# A nanobody against the helices of a SoFic-like C-terminal domain

A valine projecting from a helix, a hydrophobic spot amid charged neighbors, marked the middle of this binding site. The target was an adenylyltransferase SoFic-like C-terminal domain-containing protein from Alphaproteobacteria, and the sequence used may be just one domain of it.

Target: MNAGEASVATEARGVAQTAKDTLALIEGMRVLMADYKQRIRADHPKGYSQDLLNELFRHPYTRIKYVEQELGVSRPTATKYLDTLAAAGFLDKQRIGRNNYYMNQRLVALFVDGAA

Starting nanobody (VHH): EVQLVESGGGVVQPGGSLRLSCAASGFSFRFQIMYWYRQAAGIERELIASILGEKYPYYVKSVKGRFTISRDNSENTMYLQMNSLRAEDTGLYYCAKYRLGDGYGDYDDLEDFFYWGQGTLVTVSS

Modelled complex:
């Protein structure tokens, strides 16, 4: 193999590895979502809906008002849903100023473990 | 091909300990939540523990405090340390991972949405 062929083979391997890691990360995120669905439906059925699950995974955080908007529920109901999930370890509740943010830290961890 | 191979099962007395292993291959192990399920005679498989990465375990109430799940991503291996074993812990223990298609793990079709190992038998008896 000459130097030019060796260089092309090295670059092709790098691109293939990056694509493989990206697909594996996407698969991991889908699995995490399925895991949340299974456990939330089993342990917290009153608050579970597909709309809630989708909102938890739209961004690495959510807020009470986003849940109100996306689910069409009252503020007390949205608060109860998110606080229940935070107490169960699905979300990390953080207070920044006067606002509560609910971090999906397991989703963040996938990005951190996948990023070199 | 995805392969999951459990080992470490055996016969122990109540109060005893066992350590199970699951050797995994055929997929990008570090990105996957890995699961331990068990099946006692006459009942469906039940989740007992899962782990995301090395830092995010989950345990059902009946094993929390007695079992410890862990993994070594460099060895593609997951572990279950079982302490303070009881008779009701007897069963076939399975390593599992989600088998993705277009769904996000339809709860009602558990066997269809997982790859399973062959199982390793744990018997807790006096």
């Amino acid at each position: 193999m000459n130097a030019g062929e060796a260089s092309v083979a090295t670059e092709a391997r790098g691109v293939a590895q990056t694509a493989k890691d990206t697909l594996a990360l996407i698969e991991g995120m889908r699995v995490l979502m399925a895991d949340y669905k299974q456990r939330i439906r089993a342990d917290h059925p009153k608050g579970y809906s597909q709309d809630l699950l989708n909102e938890l995974f739209r961004h690495p955080y959510t807020r009470i008002k986003y849940v109100e908007q996306e689910l069409g529920v009252s503020r007390p109901t949205a608060t109860k849903y998110l606080d229940t999930l935070a107490a169960a370890g699905f979300l990390d509740k953080q207070r920044i100023g006067r606002n509560n943010y609910y971090m999906n830290q397991r989703l963040v961890a996938l990005f951190v473990d996948g990023a070199a | 091909e995805v392969q999951l191979v459990e080992s470490g099962g055996g016969v122990v007395q109540p109060g005893g300990s066992l350590r199970l292993s699951c050797a995994a291959s055929g997929f990008s192990f570090r990105f996957q939540i890995m699961y331990w399920y068990r099946q006692a005679a006459g009942i469906e498989r039940e989740l007992i523990a899962s782990i995301l990465g090395e830092k995010y375990p989950y345990y059902v109430k009946s094993v929390k405090g007695r079992f410890t799940i862990s993994r070594d991503n460099s060895e593609n291996t997951m572990y279950l340390q079982m302490n303070s074993l009881r008779a009701e812990d007897t069963g076939l223990y399975y390593c599992a991972k989600y088998r993705l298609g277009d769904g996000y793990g339809d709860y009602d079709d558990l066997e269809d949405f997982f790859y399973w190992g062959q199982g390793t038998l744990v018997t807790v008896s006096s």

Numbering runs sequentially along each chain, without an antibody scheme. The valine, target V31, shared a helical face with A34, D35 and Q38, which the binder covered with CDR1 and CDR3. CDR2 reached a second target helix around R106. All structures were modeled, and the binding effects estimated from them have not been tested in experiments. Each step changed the best design so far, called the reference.

## The CDR2 edge and the central helix

Step 1 combined Y56F in CDR2 with F114Y in CDR3, and computed binding stayed about level. Without its hydroxyl, the ring at 56 still lay against target Q105, R106 and A109. Binder Y114 gained a hydrogen bond to target Q38 while binder Y98 lost its own, so one bond may simply have replaced another. The starting design remained the reference.

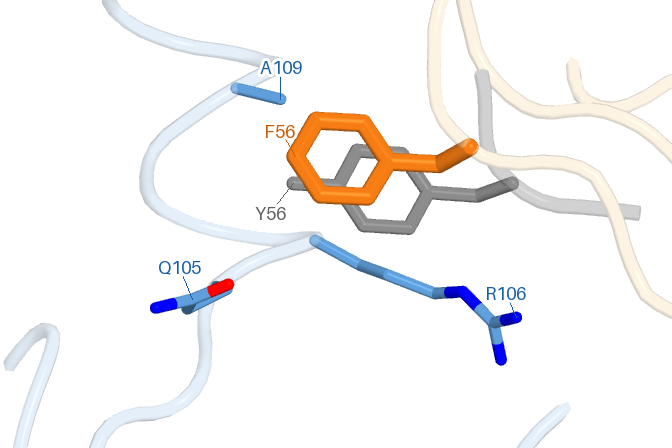
Y56F, with the old side chain in gray, the new one in orange and target Q105, R106 and A109 in blue. Dashes in these pictures mark polar contacts in a single prediction; only those that persist from model to model count as bonds in the text.

Step 2, Y35R in CDR1 with Y104L in CDR3, was predicted to bind worse and was dropped. Binder Y35 had both hydrogen-bonded to target D35 and rested against it, whereas arginine offered a salt bridge without that packing. Leucine at 104 touched target R30 but no longer A34. The new charge pair apparently did not repay the lost packing.

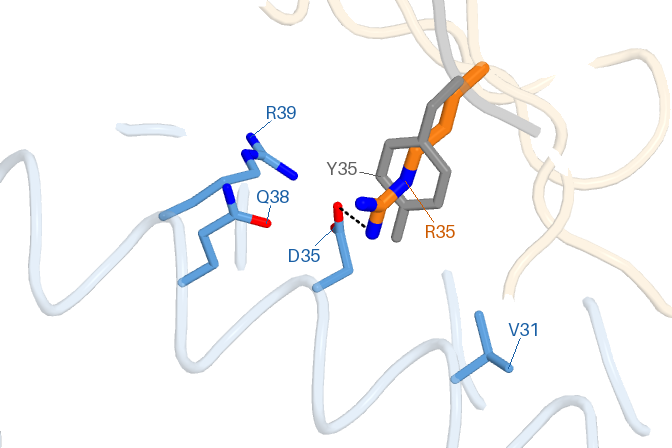
Y35R beside target V31, D35, Q38 and R39.

In step 3, G53S and Y56F were made together in CDR2, and computed binding went up. Binder G53 had only grazed target D113, serine found no lasting partner, and F56 kept the tyrosine's neighbors, so the contacts did not explain the gain. Serine may have steadied the loop, being less flexible than glycine, but it was never tried alone. Both changes entered the reference.

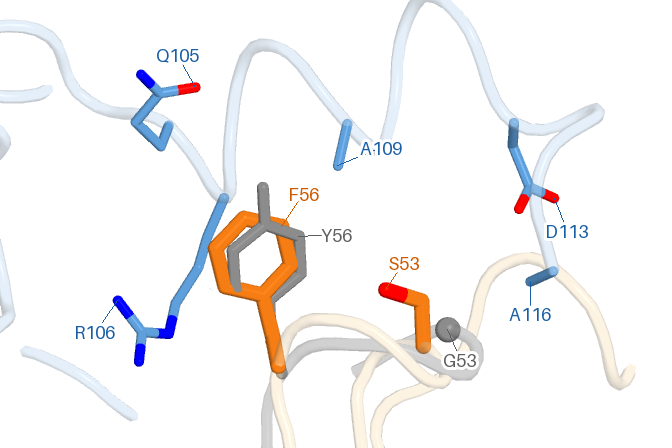
G53S and Y56F with target Q105, R106, A109 and D113.

Step 4 brought Y104D and F113L into CDR3, with little effect on predicted binding. Position 104 gave up its packing against target R30 for a glancing contact with target K37, and position 113 brushed target Q38 with either side chain. Neither ring seemed essential here, and the reference stood.

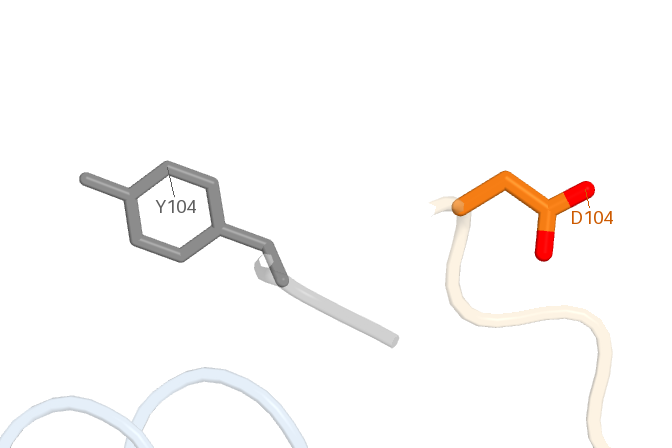
Y104D, with the old binder overlaid on the new pose.

## The hydrophobic center and its aromatic flank

With F31L and I33V in CDR1 and Y98I in CDR3, step 5 was predicted to bind better. Binder F31 had touched target A24 and L25. Leucine kept both and also reached target L110, D113 and G114, spanning the two helices. Binder V33 kept target V31 but let go of L32 and D35, while binder I98 preserved the tyrosine's packing against target V31, A34 and D35 without its hydrogen bond to Q38.

Elsewhere, binder S28 met target A24 and binder Q32 met target V31, although binder Y58 lost its packing with target R39. Smaller side chains may have let the loops settle closer to the helices, but no single change could be credited. All three were carried forward.

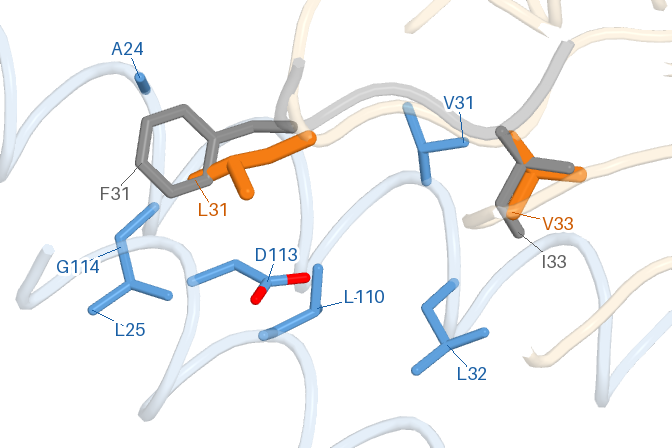
F31L and I33V among target A24, L25, V31, L32, L110, D113 and G114.

Step 6 tried F56L in CDR2 and Y104M in CDR3, and computed binding fell sharply. Leucine still met target Q105 and R106 but missed A109, and methionine did not hold the tyrosine's contact with target R30. A flat ring probably covered the second helix better than a branched chain, though either change could have contributed. Neither was kept.

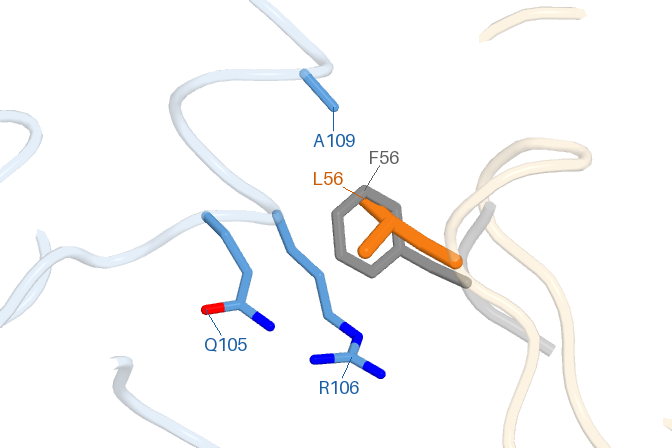
F56L next to target Q105, R106 and A109.

F56W in CDR2 and L100R in CDR3 made up step 7, which was predicted to bind worse and was set aside. Tryptophan lost target A109 just as leucine had, suggesting that shape mattered more than bulk at 56. Binder L100 had lain against target R30 and V31, where arginine made no stable contact. A positive charge was plausibly a poor match for a valine and another arginine.

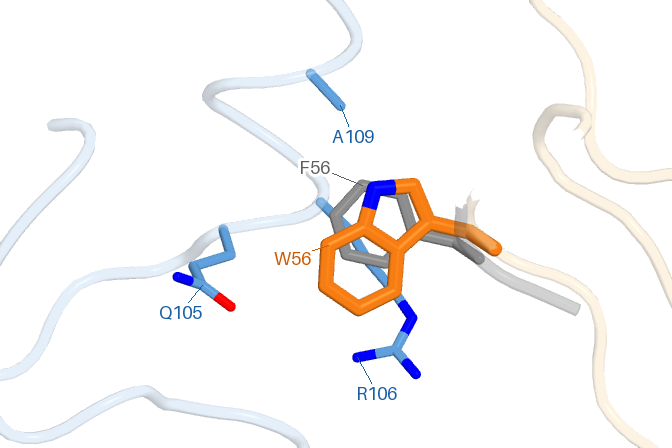
F56W facing target Q105, R106 and A109.

## The CDR3 rim

Step 8 paired D109N with F114Y, both in CDR3, and computed binding rose. Position 109 stayed clear of the target, while the new hydroxyl at 114 hydrogen-bonded to target Q38. A salt bridge from binder D106 to target K37 disappeared. Unlike in step 1, there was no bond from binder Y98 to displace, which may have made Y114 a net addition, although removing the charge at 109 could also have helped. This design became the reference.

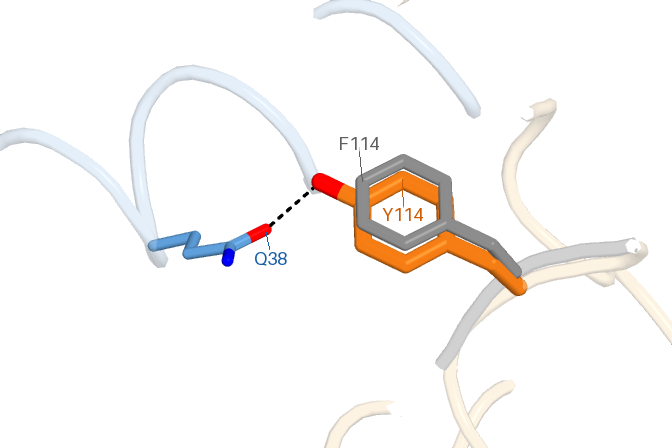
F114Y and target Q38.

Predicted binding hardly moved in step 9, which made G101D and D112Y in CDR3. The glycine had skimmed target R30, and neither new side chain settled on the target. Binder Y107 picked up target K37 as binder F113 left target A34, perhaps an even trade. The changes were not retained.

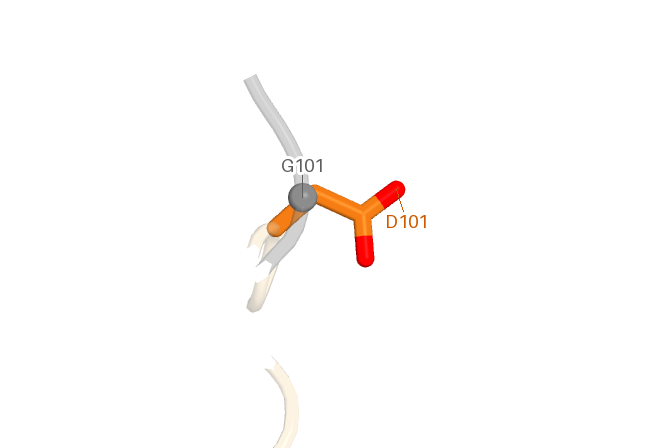
G101D, with no target residue near enough to draw.

Step 10 repeated G101D, now with Y107F in the same loop, and was predicted to bind about as well as the reference. Neither D101 nor either ring at 107 engaged the target consistently, which fitted a tolerant stretch of loop. The reference was unchanged.

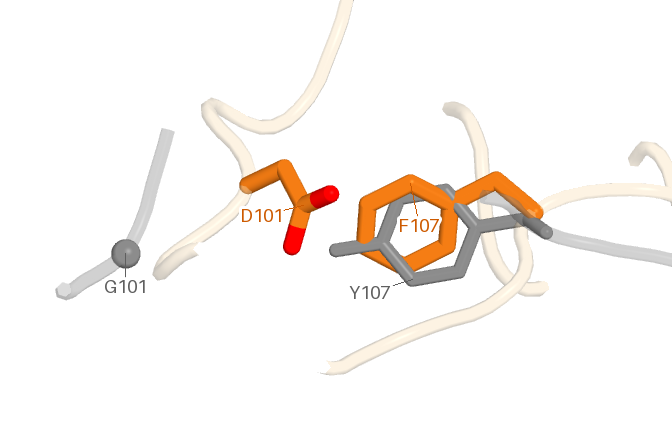
Y107F and G101D, with no target residue in drawing range.

## CDR1 and CDR3 along the central helix

After Q32H in CDR1 and I98F in CDR3, the changes of step 11, computed binding dropped steeply. In the reference, both residues had rested on target V31, and I98 also covered target A34 and D35. The variant could not be placed reliably, so its contacts were unknown. Rigid rings may have crowded this closely fitted area, although the starting design had accommodated tyrosine at 98. The pair was discarded.

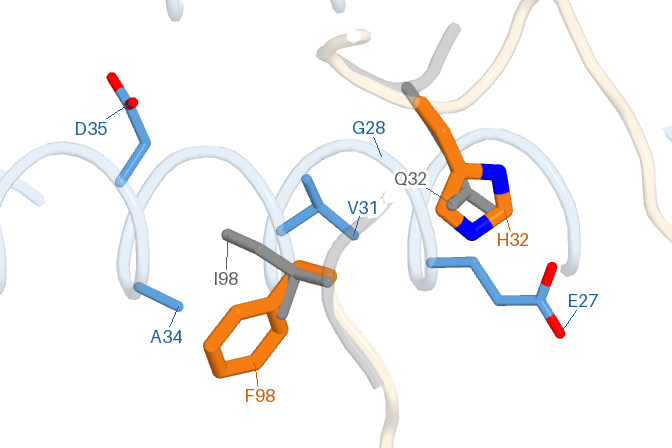
Q32H and I98F overlaid on the reference pose, near target E27, G28, V31, A34 and D35.

Step 12 made three CDR3 changes, Y107F, E111D and D112Y, and left computed binding much as it was. Binder F107 now leaned on target Q38, but binder F113 lost target A34. Positions 111 and 112 had no regular partner before or after. The rim seemed able to rearrange without benefit, and nothing was carried forward.

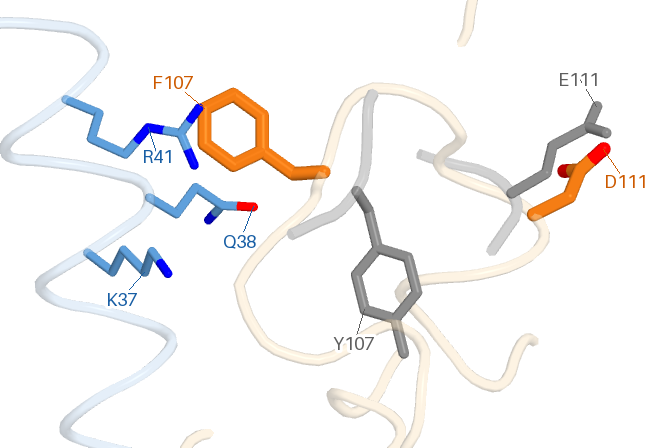
Y107F and E111D with target K37, Q38 and R41.

Step 13 joined L31H in CDR1 to L100Y and G103E in CDR3, and the result was predicted to bind far worse. Binder L31 had bridged the helices, L100 had covered target E27, R30 and V31, and binder G103 had stayed off the surface. No trustworthy pose emerged for the variant, which was dropped. A polar histidine between target L25 and L110 was a plausible cause, but the other changes could not be ruled out.

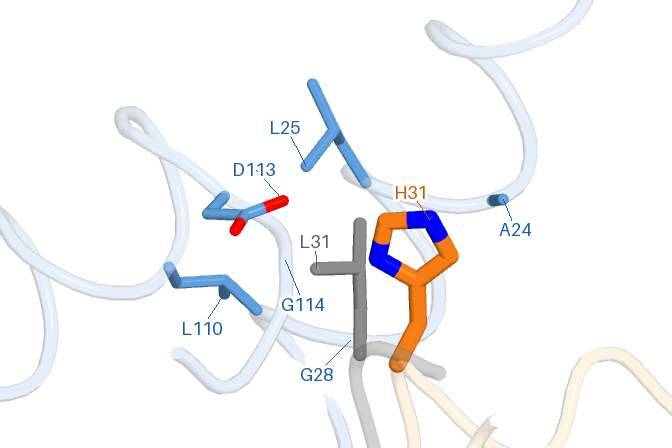
L31H amid target A24, L25, G28, L110, D113 and G114.

In step 14, Y107F and F113L in CDR3 made no appreciable difference to predicted binding. Position 107 remained unengaged, and leucine at 113 kept target Q38 while giving up A34. As in step 4, the ring at 113 appeared dispensable. The reference stayed in place.

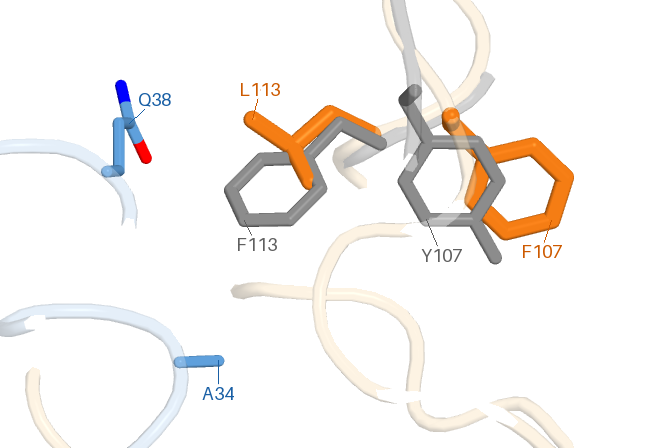
F113L and Y107F near target A34 and Q38.

Step 15 altered CDR3 with I98M, L100R and Y114A, and computed binding went down a long way. It replaced both branched CDR3 side chains over target V31 and removed the hydroxyl that bonded to target Q38. The modeled pose was too uncertain to show new contacts. Disturbing several anchors at once probably accounted for the fall, and none of the changes was kept.

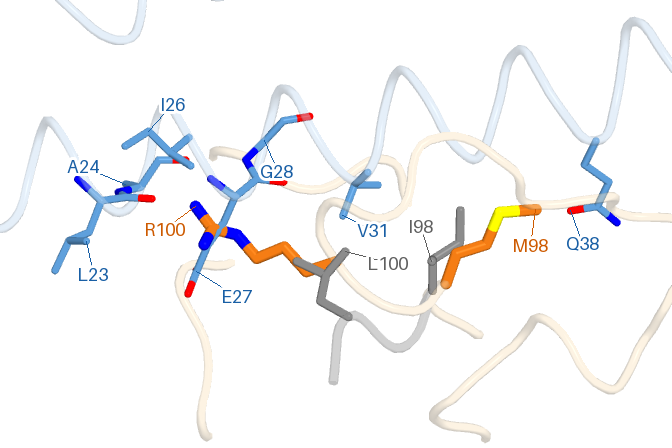
I98M and L100R overlaid on the reference pose, with target residues including E27, G28, V31 and Q38.

Y104D and Y107F, both in CDR3, gave roughly unchanged computed binding in step 16. Binder Y104, which in this reference sat against target A34, became an aspartate salt-bridged to target R30. Position 107 still lacked a firm contact, and binder F113 slipped off target A34. An exposed salt bridge competes with water, and this one may only have offset the lost packing. The reference was retained.

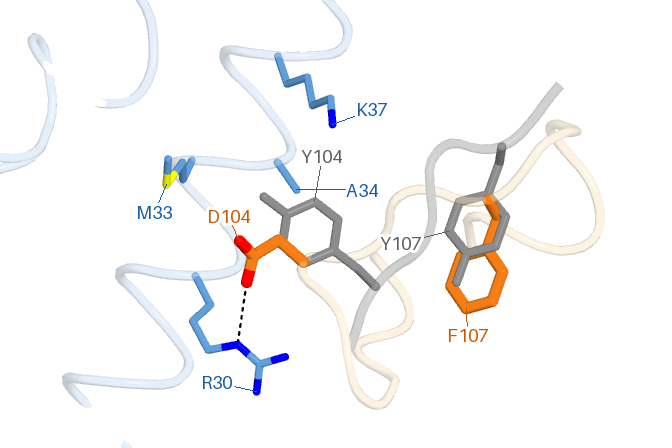
Y104D and Y107F beside target R30, M33, A34 and K37.

## The polar patch at target D35 and R39

Step 17 combined Y35R in CDR1 with Y58W in CDR2 and was predicted to bind far worse. Arginine formed a salt bridge to target D35 and a hydrogen bond to target Q38, and tryptophan kept the contact with target R39. Farther away, however, binder R30 lost its salt bridge to target D21, binder L31 left target L25, and binder Q32 left target V31. Accommodating the new side chains may have shifted CDR1 out of place. Neither was adopted.

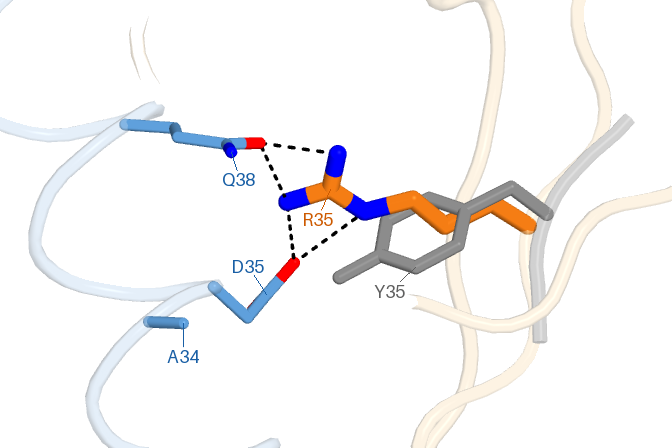
Y35R opposite target A34, D35 and Q38.

## The whole interface

The best design was the one from step 8, carrying F31L, I33V, G53S, Y56F, Y98I, D109N and F114Y. It was predicted to bind far better than the starting nanobody, with moderate confidence in the modeled interface.

Final nanobody: EVQLVESGGGVVQPGGSLRLSCAASGFSFRLQVMYWYRQAAGIERELIASILSEKFPYYVKSVKGRFTISRDNSENTMYLQMNSLRAEDTGLYYCAKIRLGDGYGDYDNLEDFYYWGQGTLVTVSS

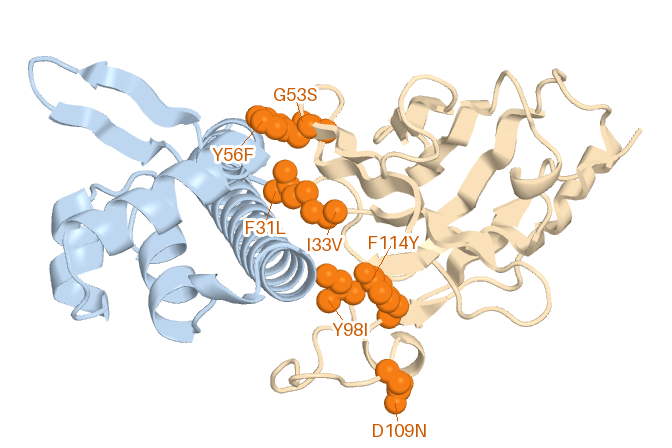
The final complex, with the target in pale blue, the binder in pale orange and the side chains that differ from the start as orange spheres.

The predictions favored compact aliphatic side chains at the center: binder L31 between the helices, and V33, I98 and L100 around target V31. On the second helix they favored phenylalanine at binder 56, alongside L52. Polar contacts framed this core, with binder Y35 bonded to target D35, binder Y114 to target Q38 and the unchanged binder R30 to target D21. Binder S53 and N109 accompanied gains without lasting contacts of their own. Because changes always came in groups, each individual preference remained an inference.

The predictions disfavored designs with arginine at binder 35 or 100, leucine or tryptophan at 56, histidine at 31, or new rings at 32, 98 and 100. Most changes along the CDR3 rim, at 101, 107 and 111 to 113, made little difference. Overall, computed binding was best served by a snug hydrophobic fit with tyrosine hydrogen bonds at its edge, and no design that introduced a salt bridge improved on its reference.